Researcher: The target is the alpha subunit of the 6-hydroxypseudooxynicotine dehydrogenase complex from Pseudomonadota. Its site combines helices, strands and a basic loop, and the binder is a nanobody.

The target sequence is: MKPAPFAYCRAGTLDEALDALRTHGADARVLAGGQSLVAMLNMRLARPQVLVDIMRIGALAEVRHAGGQLRIGAGVRQAALLARPGLAGEAPLLGLALPWVGHYQTRARGTVCGSVAHADPSAEIPLCLLALDGAVHLRSAAGARVIGAADFFLGTMQTARRDDELIEAVSLPDALSGRRCGFAEIGRRHGDFAIVAAAAVATADGVRLAIGGVADRPVLRLLPRIGGTALDDALNDIAWSLDARADFHADARYRRDLVRHLGRQVIGEALA

The starting nanobody is: EVQLVESGGGLVQAGGSLRLSCVASGIDVDEVTMAWYRQPPGNERDWVATISYGVILEADSVKGRFTVSRDNAKNTLYLQMNSLEPEDTATYYCWDLAHNIWGQGTLVTVSS

This is the structural model for those sequences.
């Protein structure tokens, strides 16, 4: 009995991965770490799909500083980034947030770019990419493009990535390297996605505040350096602007309370 | 089955202190996010404090006066209330966010 026609493609080079995506279009999915077994089982049980495994492409497994940016390749695992010497100087926010991503086994298997591609509204890495003014580097057989994090996340598990594109890397600008930051989240229990997550990065002009878990995507707000009542008013406006919804575990009022208090905390940490 | 039992409420004079307890069964208090709420007479429940894995948050009205904590060995959540004011008069509830379970409440009355 023949196996399904396009079950698994193990790419050895970037060009091989891009050719597979061009050839199979919407029938192809990039496989980058931690979901490989589940995806293979789903292909066998649900319908024919091609999985393009990129984890053997050595050029994608690099974290390097180039062109005024810290570039994190598509093959870089979350645990490997967390263990990187110098991460605290390059992107302290990621050092604060990565321990919150699931459990150790999740971080050991999952990639940084894989979390960005999945685009769960409650995920920590998309939130941090937005807060750090990061960018997503997309490649297809036809070319390359770069999209800022603010334009990449379009909705719940919906992104600007096209079906024939691979996320080759994400990047963080040197302009925010080593900036003071804050991170906090509240979830139902340890290891769960947050019901509210907040990340703040100090800038020359004020602070970048990103909020996750409330809207259908991470949301960025730029604030001047303010405190006291002015900060409270700004956080209240932000909390109401996020259109929080009640669910089984939290009502909209409680989520707005968390946005205000987590926001104040992480801004305080970033501006301390 | 998850159960939460509050105790420690009572009558106290303004400026006084009181410690509330919430004994949990069916969960471990260090594995879930827990909160304190209060319901003043004739009003809706108001958030007081949340304790989560690694994060403690307090409402502005009680910050600096109330402290939330937990004792994992006794599986108990605490609310230490200092510098009590008549406006703190309410029924106090503990809440298990993960299971959406409330305790029965304990009444705190602060006299002027």
């Amino acid at each position: 009995m023949k196996p399904a026609p396009f079950a698994y493609c193990r790419a050895g080079t970037l060009d091989e991965a891009l050719d597979a995506l061009r050839t199979h279009g919407a029938d192809a999915r990039v496989l980058a770490g931690g979901q490989s077994l589940v995806a293979m089982l789903n292909m066998r049980l649900a319908r024919p799909q091609v999985l393009v495994d990129i984890m053997r492409i050595g050029a994608l497994a690099e974290v390097r500083h180039a062109g005024g940016q810290l570039r994190i390749g598509a093959g870089v695992r979350q645990a490997a980034l967390l263990a990187r010497p110098g991460l605290a100087g390059e992107a302290p926010l990621l050092g604060l947030a990565l321990p919150w991503v699931g459990h150790y086994q999740t971080r050991a298997r999952g990639t940084v770019c894989g979390s960005v591609a999945h685009a769960d509204p409650s995920a920590e890495i998309p939130l941090c990419l937005l807060a750090l003014d990061g960018a997503v580097h997309l490649r297809s057989a036809a070319g390359a493009r770069v999209i800022g994090a603010a334009d990449f996340f379009l909705g719940t598990m919906q992104t600007a990535r096209r079906d024939d594109e691979l996320i080759e890397a994400v990047s963080l600008p040197d302009a925010l390297s080593g900036r003071r930051c804050g991170f906090a989240e509240i979830g139902r229990r340890h290891g769960d996605f947050a019901i509210v997550a907040a990340a703040a990065v100090a800038t020359a002009d004020g602070v970048r505040l990103a909020i996750g878990g409330v809207a259908d995507r991470p949301v960025l707000r730029l604030l001047p350096r303010i405190g006291g009542t002015a900060l409270d008013d700004a956080l209240n406006d932000i909390a109401w602007s996020l259109d929080a919804r009640a669910d089984f575990h939290a009502d909209a009022r409680y989520r707005r309370d968390l946005v205000r208090h987590l926001g104040r905390q992480v801004i305080g940490e970033a501006l301390a | 089955e998850v159960q939460l039992v509050e105790s420690g409420g009572g009558l106290v004079q303004a400026g006084g202190s009181l410690r509330l307890s919430c004994v949990a069964s069916g969960i471990d208090v260090d594995e879930v996010t827990m909160a304190w709420y209060r319901q003043p007479p004739g009003n809706e429940r108001d958030w007081v404090a949340t304790i989560s894995y690694g994060v403690i948050l307090e409402a502005d009205s009680v910050k600096g006066r109330f402290t939330v904590s937990r004792d994992n060995a006794k599986n108990t959540l605490y609310l230490q209330m200092n510098s009590l004011e008549p406006e703190d008069t309410a029924t106090y509830y503990c809440w298990d966010l993960a299971h959406n379970i409330w305790g029965q409440g304990t009444l705190v009355t602060v006299s002027s």

How do they meet?

Modeller: Every structure and change in binding here is a prediction, not a measurement. Numbering is sequential along each chain, with no antibody scheme. Binder Thr33 in CDR1 hydrogen-bonds to the backbone of target Gly187 and Arg188. Binder Trp47, Thr50, Trp95 and Leu97 gather around target Tyr254, while binder Leu57 rests against target Ile186, His261 and Leu262. Acidic framework residues pair with target Arg253 and Arg264.

Researcher: The first trial mutates binder Tyr53 to Gln, in CDR2. What happens?

Modeller: It is predicted to strengthen binding and becomes the current lead. Tyrosine lies against target His190; glutamine keeps that contact and adds a hydrogen bond. This may outweigh binder Leu97 losing contact with target Ile195.

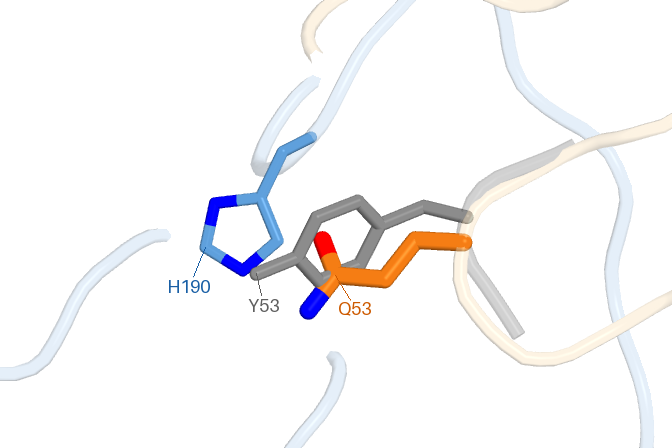
Tyr53 to Gln beside target His190, with the old side chain gray, the new one orange and the target blue. Throughout, dashed lines are the polar contacts of just the one model drawn; the text counts only contacts that most of the models share.

Researcher: What about Thr33 to Gln, Leu57 to Tyr and Trp95 to Asp together?

Modeller: The modelled interface deteriorates sharply, so the lead stays. The original residues engage the target's loop backbone, His261, Leu262 and Tyr254. The mutant cannot be placed reliably, leaving its contacts unknown and no single mutation to blame.

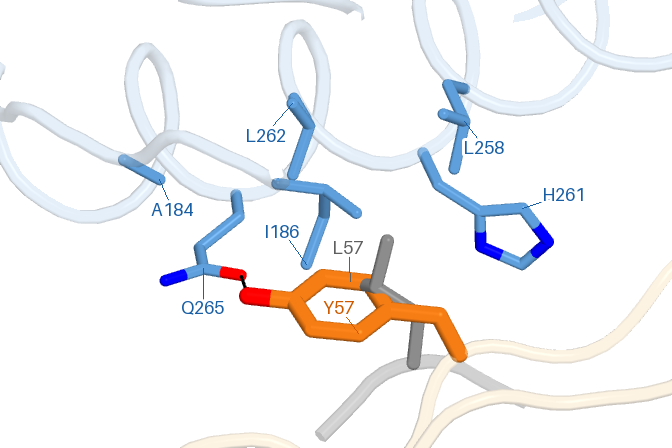
Leu57 to Tyr, with target Ile186, His261 and Leu262.

Researcher: And Ala98 to Asp, in CDR3?

Modeller: Predicted binding is about unchanged, and alanine stays. Both residues touch target Arg188 and Arg189. Aspartate adds a salt bridge to Arg189 and a backbone hydrogen bond to target His249, but repulsion from nearby target Asp192 may cancel those gains.

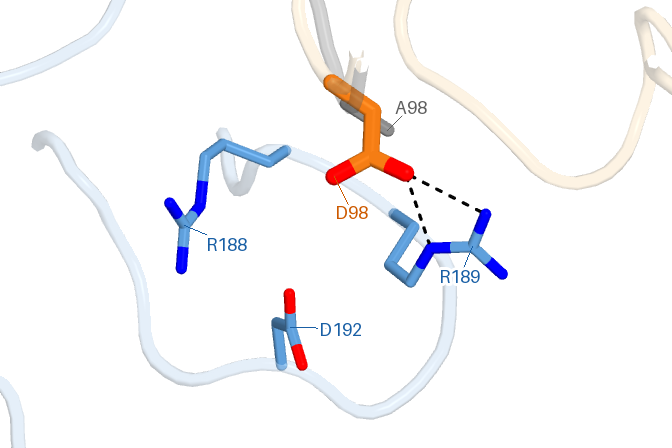
Ala98 to Asp, with target Arg188, Arg189 and Asp192.

Researcher: How does Leu57 to Pro, in CDR2, fare?

Modeller: It is a far poorer predicted binder and is dropped. In the lead, leucine contacts target His261 and Leu262; proline touches Ile186 and His261 but misses Leu262. Losing that hydrophobic contact may matter, as may proline's constraint on the backbone.

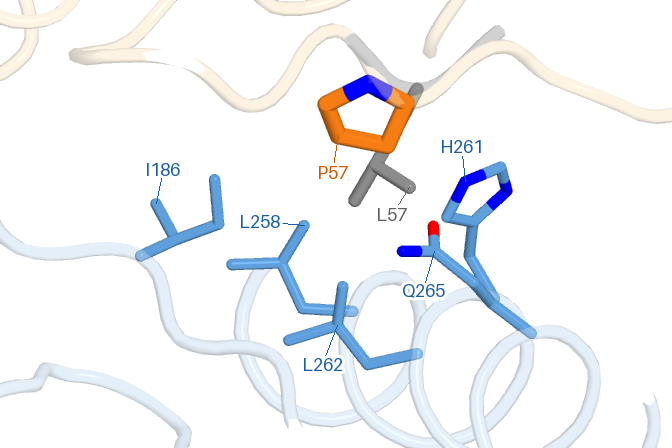
Leu57 to Pro, with target Ile186, His261 and Leu262.

Researcher: What do Ser52 to Tyr and Ile56 to Gln do in that loop?

Modeller: They are expected to hurt greatly, and neither is kept. Serine only grazes target Ile186, whereas tyrosine spreads across target Trp100, Glu185, Ile186, Gly187 and Arg189, hydrogen-bonding to the Arg189 backbone. Binder position 56 loses its faint contact with target Gln265. The interface gains contacts, so they do not readily explain the decline.

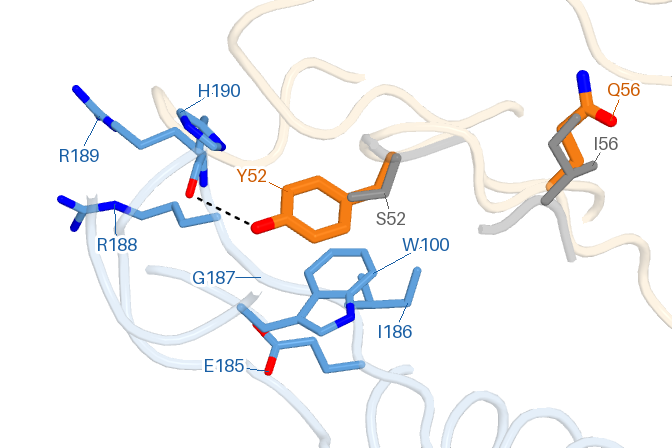
Ser52 to Tyr and Ile56 to Gln, with target Trp100 and Glu185 through His190.

Researcher: What about Thr33 to Tyr alone?

Modeller: The design is predicted to bind far worse, so threonine stays. Its hydrogen bonds to target Gly187 and Arg188 disappear, and the nanobody sits differently, with tyrosine against target Ile186, Leu262 and Gln265. The ring probably cannot fit where threonine approaches the backbone.

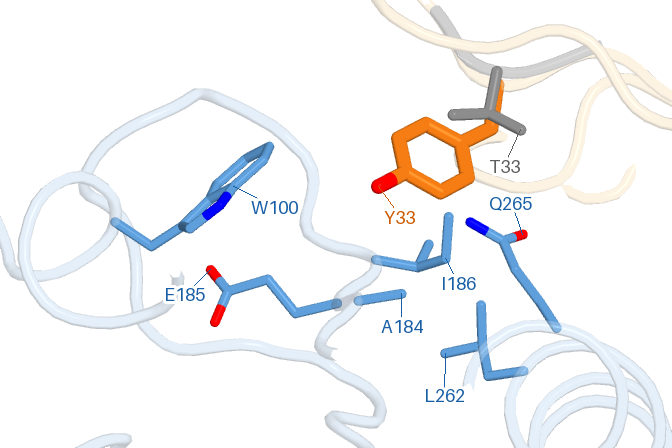
Thr33 to Tyr, with the old binder laid onto the new pose, near target Ile186, Leu262 and Gln265.

Researcher: And Leu57 to His?

Modeller: That is predicted to weaken binding greatly and is set aside. Histidine touches target Ile186 and hydrogen-bonds to His261 but, like proline, loses Leu262. Other contacts shift too, with binder Val55 leaving target Ile186. A polar bond seems a poor substitute for leucine's nonpolar fit.

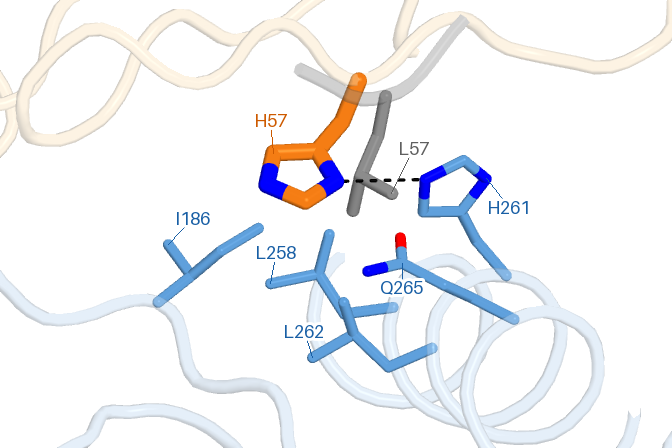
Leu57 to His, with target Ile186, His261 and Leu262.

Researcher: Suppose Gln53 to Thr comes with Leu57 to Val?

Modeller: The modelled interface deteriorates badly, and the lead is unchanged. Threonine gains contact with target Trp100 but lacks glutamine's hydrogen bond to His190. The shorter valine keeps target His261 without reaching Leu262. That echoes the proline and histidine trials, though either mutation could contribute.

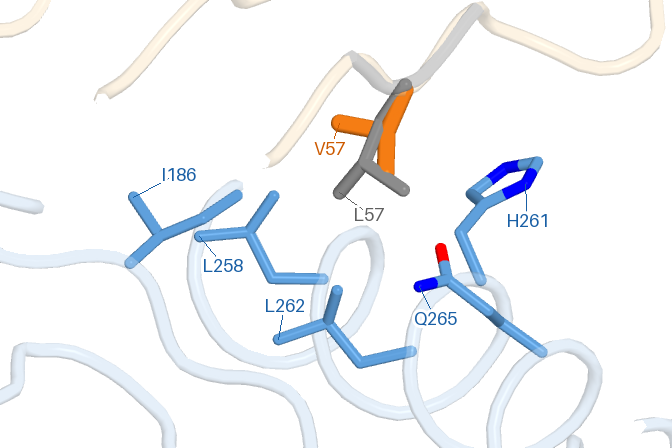
Leu57 to Val, with target Ile186, His261 and Leu262.

Researcher: What comes of Gln53 to Trp, Gly54 to Arg and His99 to Asn?

Modeller: This is a better predicted binder and becomes the current lead. Tryptophan trades the hydrogen bond to target His190 for broader packing against target Trp100, Arg189 and His190. Arginine lies along target Pro99 and Trp100, where glycine made little contact, and binder Val55 also reaches Trp100. In CDR3, asparagine hydrogen-bonds to target Arg189, which histidine only brushed. Any of these could contribute.

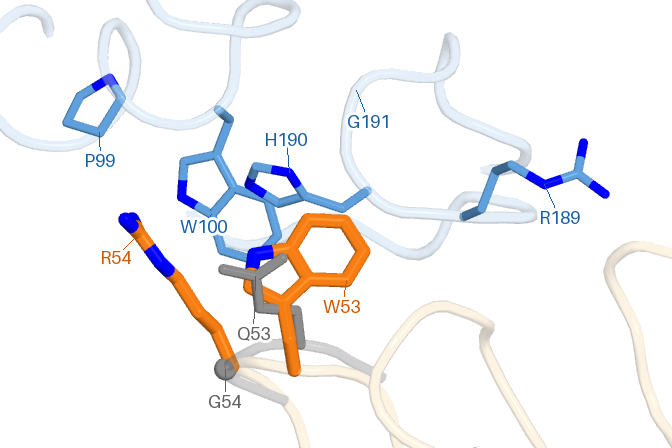
Gln53 to Trp and Gly54 to Arg, with target Pro99, Trp100, Arg189 and His190.

Researcher: And Thr50 to Arg, Trp53 to Asn and Asn100 to Ser in the binder?

Modeller: Together they are expected to hurt severely, and all are discarded. No dependable placement emerges, so the new contacts are unknown. Threonine's hydrogen bond to target Tyr254 and tryptophan's packing are plausible losses, while binder Asn100 only skims target Phe248 and His249 in the lead.

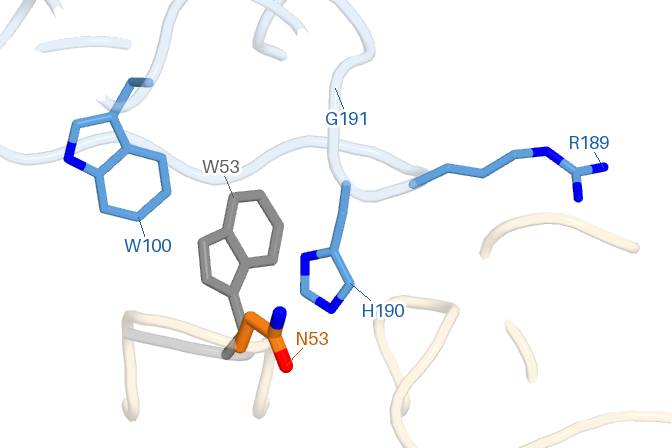
Trp53 to Asn, with target Trp100, Arg189 and His190.

Researcher: How about Val55 to Ala, Ile56 to Met and Ala59 to Leu, all in CDR2?

Modeller: That variant is predicted to bind much worse and is not kept. Alanine gives up most of valine's packing against target Trp100 and Ile186, and binder Leu57 loses target His261. Binder positions 56 and 59 remain marginal. Reduced hydrophobic packing is a plausible cause, though no mutation is isolated.

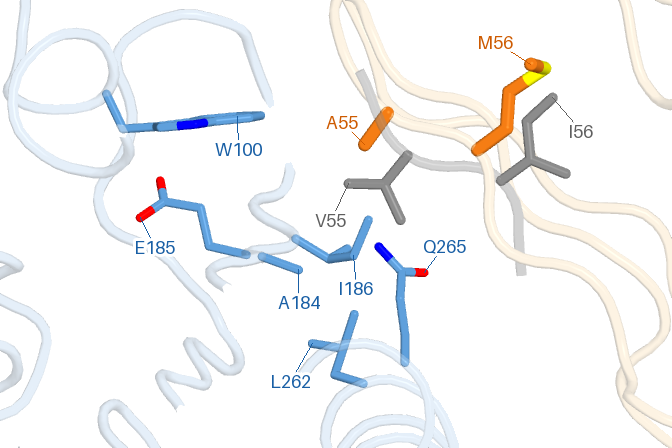
Val55 to Ala and Ile56 to Met, with target Trp100, Ile186 and Gln265.

Researcher: What follows from Leu57 to Ile, Leu97 to Glu and Ala98 to Phe?

Modeller: They are predicted to weaken binding substantially, so the lead stands. Isoleucine keeps target His261 and Leu262 but loses Ile186, which leucine touches in this lead. Glutamate hydrogen-bonds to target Tyr254 but leaves Arg188, and phenylalanine meets the same arginines as alanine. Binder Thr33 gains contact with target Arg188, while binder Trp53 and Asn99 lose target Arg189 and binder Arg54 loses target Trp100. The damage may be shared.

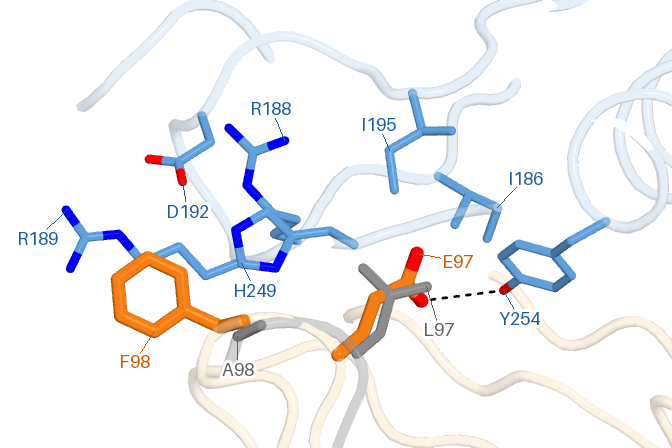
Leu97 to Glu and Ala98 to Phe, with target Arg188, Arg189, Ile195 and Tyr254.

Researcher: And Ser52 to Gly with Ile56 to Arg?

Modeller: The modelled interface improves, making this the current lead. Glycine drops serine's light touch on target Ile186, and arginine, like isoleucine, only grazes target Gln265. Binder Trp53 exchanges target Arg189 for Pro99. These contacts offer no clear explanation.

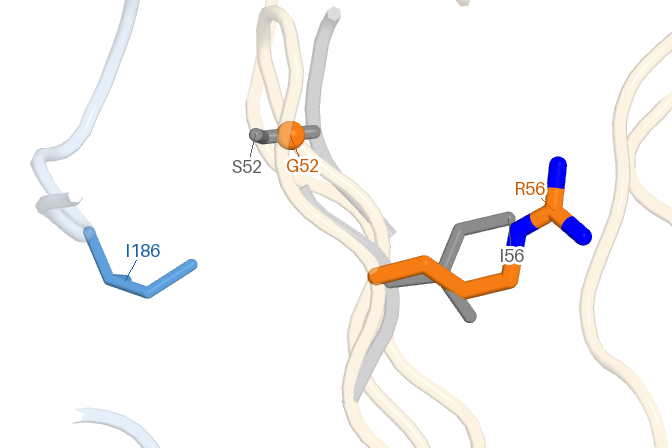
Ile56 to Arg and Ser52 to Gly, with target Ile186.

Researcher: What does Ala98 to Trp do?

Modeller: It is predicted to bind about equally well, so alanine remains. Tryptophan keeps target Arg188 and Arg189 and reaches Asp192. Binder Thr33 gains packing against target Arg188, but binder Leu97 loses target Ile195. The extra bulk apparently brings no net benefit.

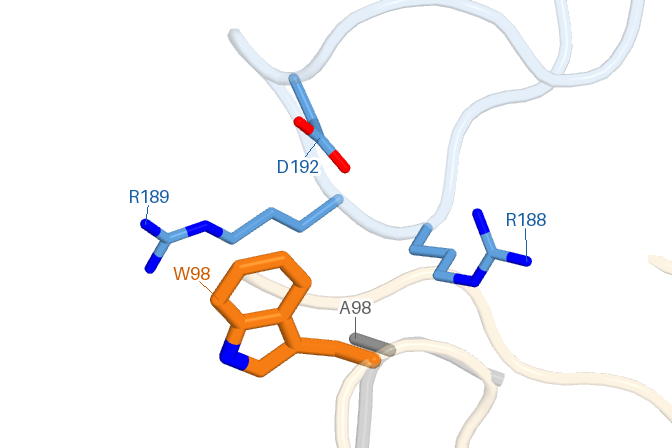
Ala98 to Trp, with target Arg188, Arg189 and Asp192.

Researcher: And Thr33 to Trp?

Modeller: It is a much poorer predicted binder and is dropped. There is no trustworthy pose to inspect. As with tyrosine, a large ring probably disrupts the close hydrogen bonding to the backbone of target Gly187 and Arg188.

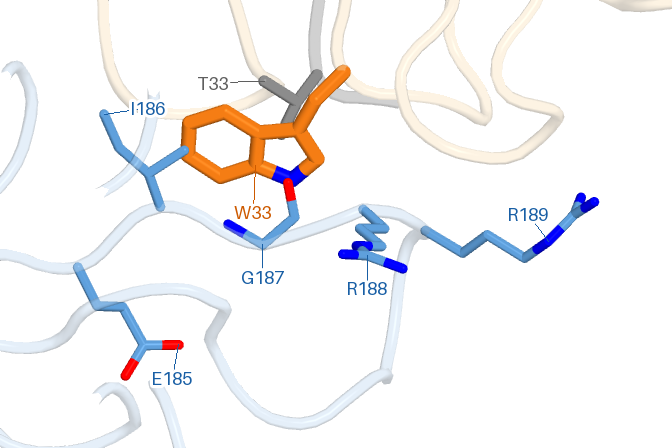
Thr33 to Trp, with target Glu185 through Arg189.

Researcher: How does Leu97 to Gln, in CDR3, fare?

Modeller: It is expected to help and joins the current lead. Glutamine keeps leucine's packing against target Ile195 and Tyr254 and adds hydrogen bonds to Tyr254 and the Gly187 backbone. It loses target Arg188, and binder Leu57 loses target Ile186. A neutral amide, able to donate and accept hydrogen bonds, seems to suit this partly polar spot. Charged glutamate cannot donate, though its trial includes other mutations.

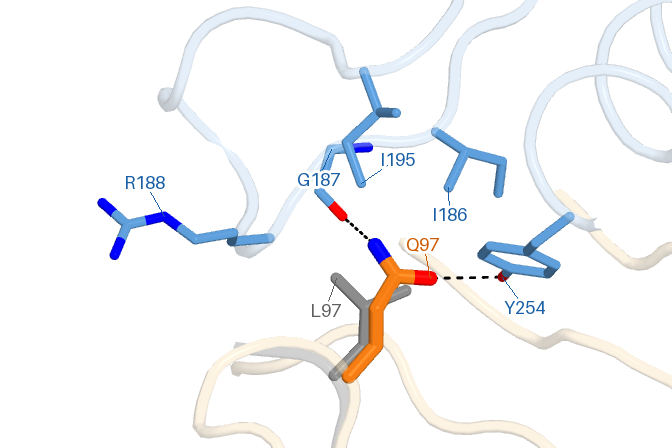
Leu97 to Gln, with target Gly187, Ile195 and Tyr254.

Researcher: Which design is best overall?

Modeller: This lead, which is predicted to bind far better than the start, with a confidently modelled interface. It carries Ser52 to Gly, Tyr53 to Trp, Gly54 to Arg, Ile56 to Arg, Leu97 to Gln and His99 to Asn.

Its sequence is: EVQLVESGGGLVQAGGSLRLSCVASGIDVDEVTMAWYRQPPGNERDWVATIGWRVRLEADSVKGRFTVSRDNAKNTLYLQMNSLEPEDTATYYCWDQANNIWGQGTLVTVSS

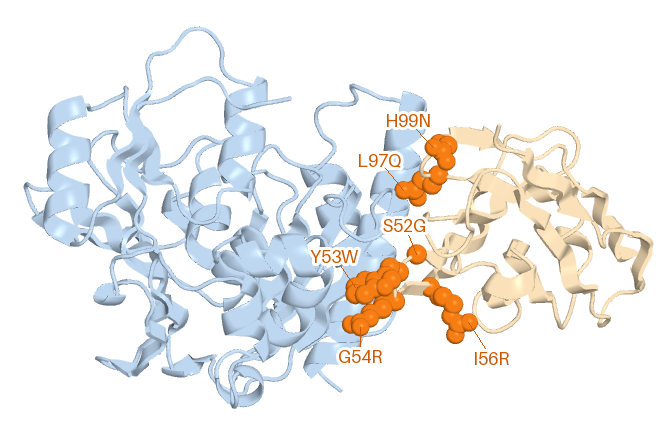
The final complex, with the target pale blue, the binder pale orange and side chains that differ from the start as orange spheres.

Researcher: So what does this target want from a binder?

Modeller: The predictions favor a small hydrogen-bonding threonine at binder position 33 against the target's loop backbone, leucine at 57 against target His261 and Leu262, and glutamine at 97 between target Gly187 and Tyr254. Binder Trp47, Thr50 and Trp95 also surround that tyrosine, and binder Asp46 and Asp60 pair with target Arg253 and Arg264, though none is tested alone. As a group, binder Trp53, Arg54 and Val55 are favored for covering target Trp100, along with binder Asn99 bonding to target Arg189. Glycine at 52 and arginine at 56 are favored as a pair.

The predictions disfavor large rings at binder position 33, proline or histidine at 57 and, less certainly, bulk at 52 or a smaller residue at 55. Adding negative charge or bulk at 98 makes more contacts without improving predicted binding.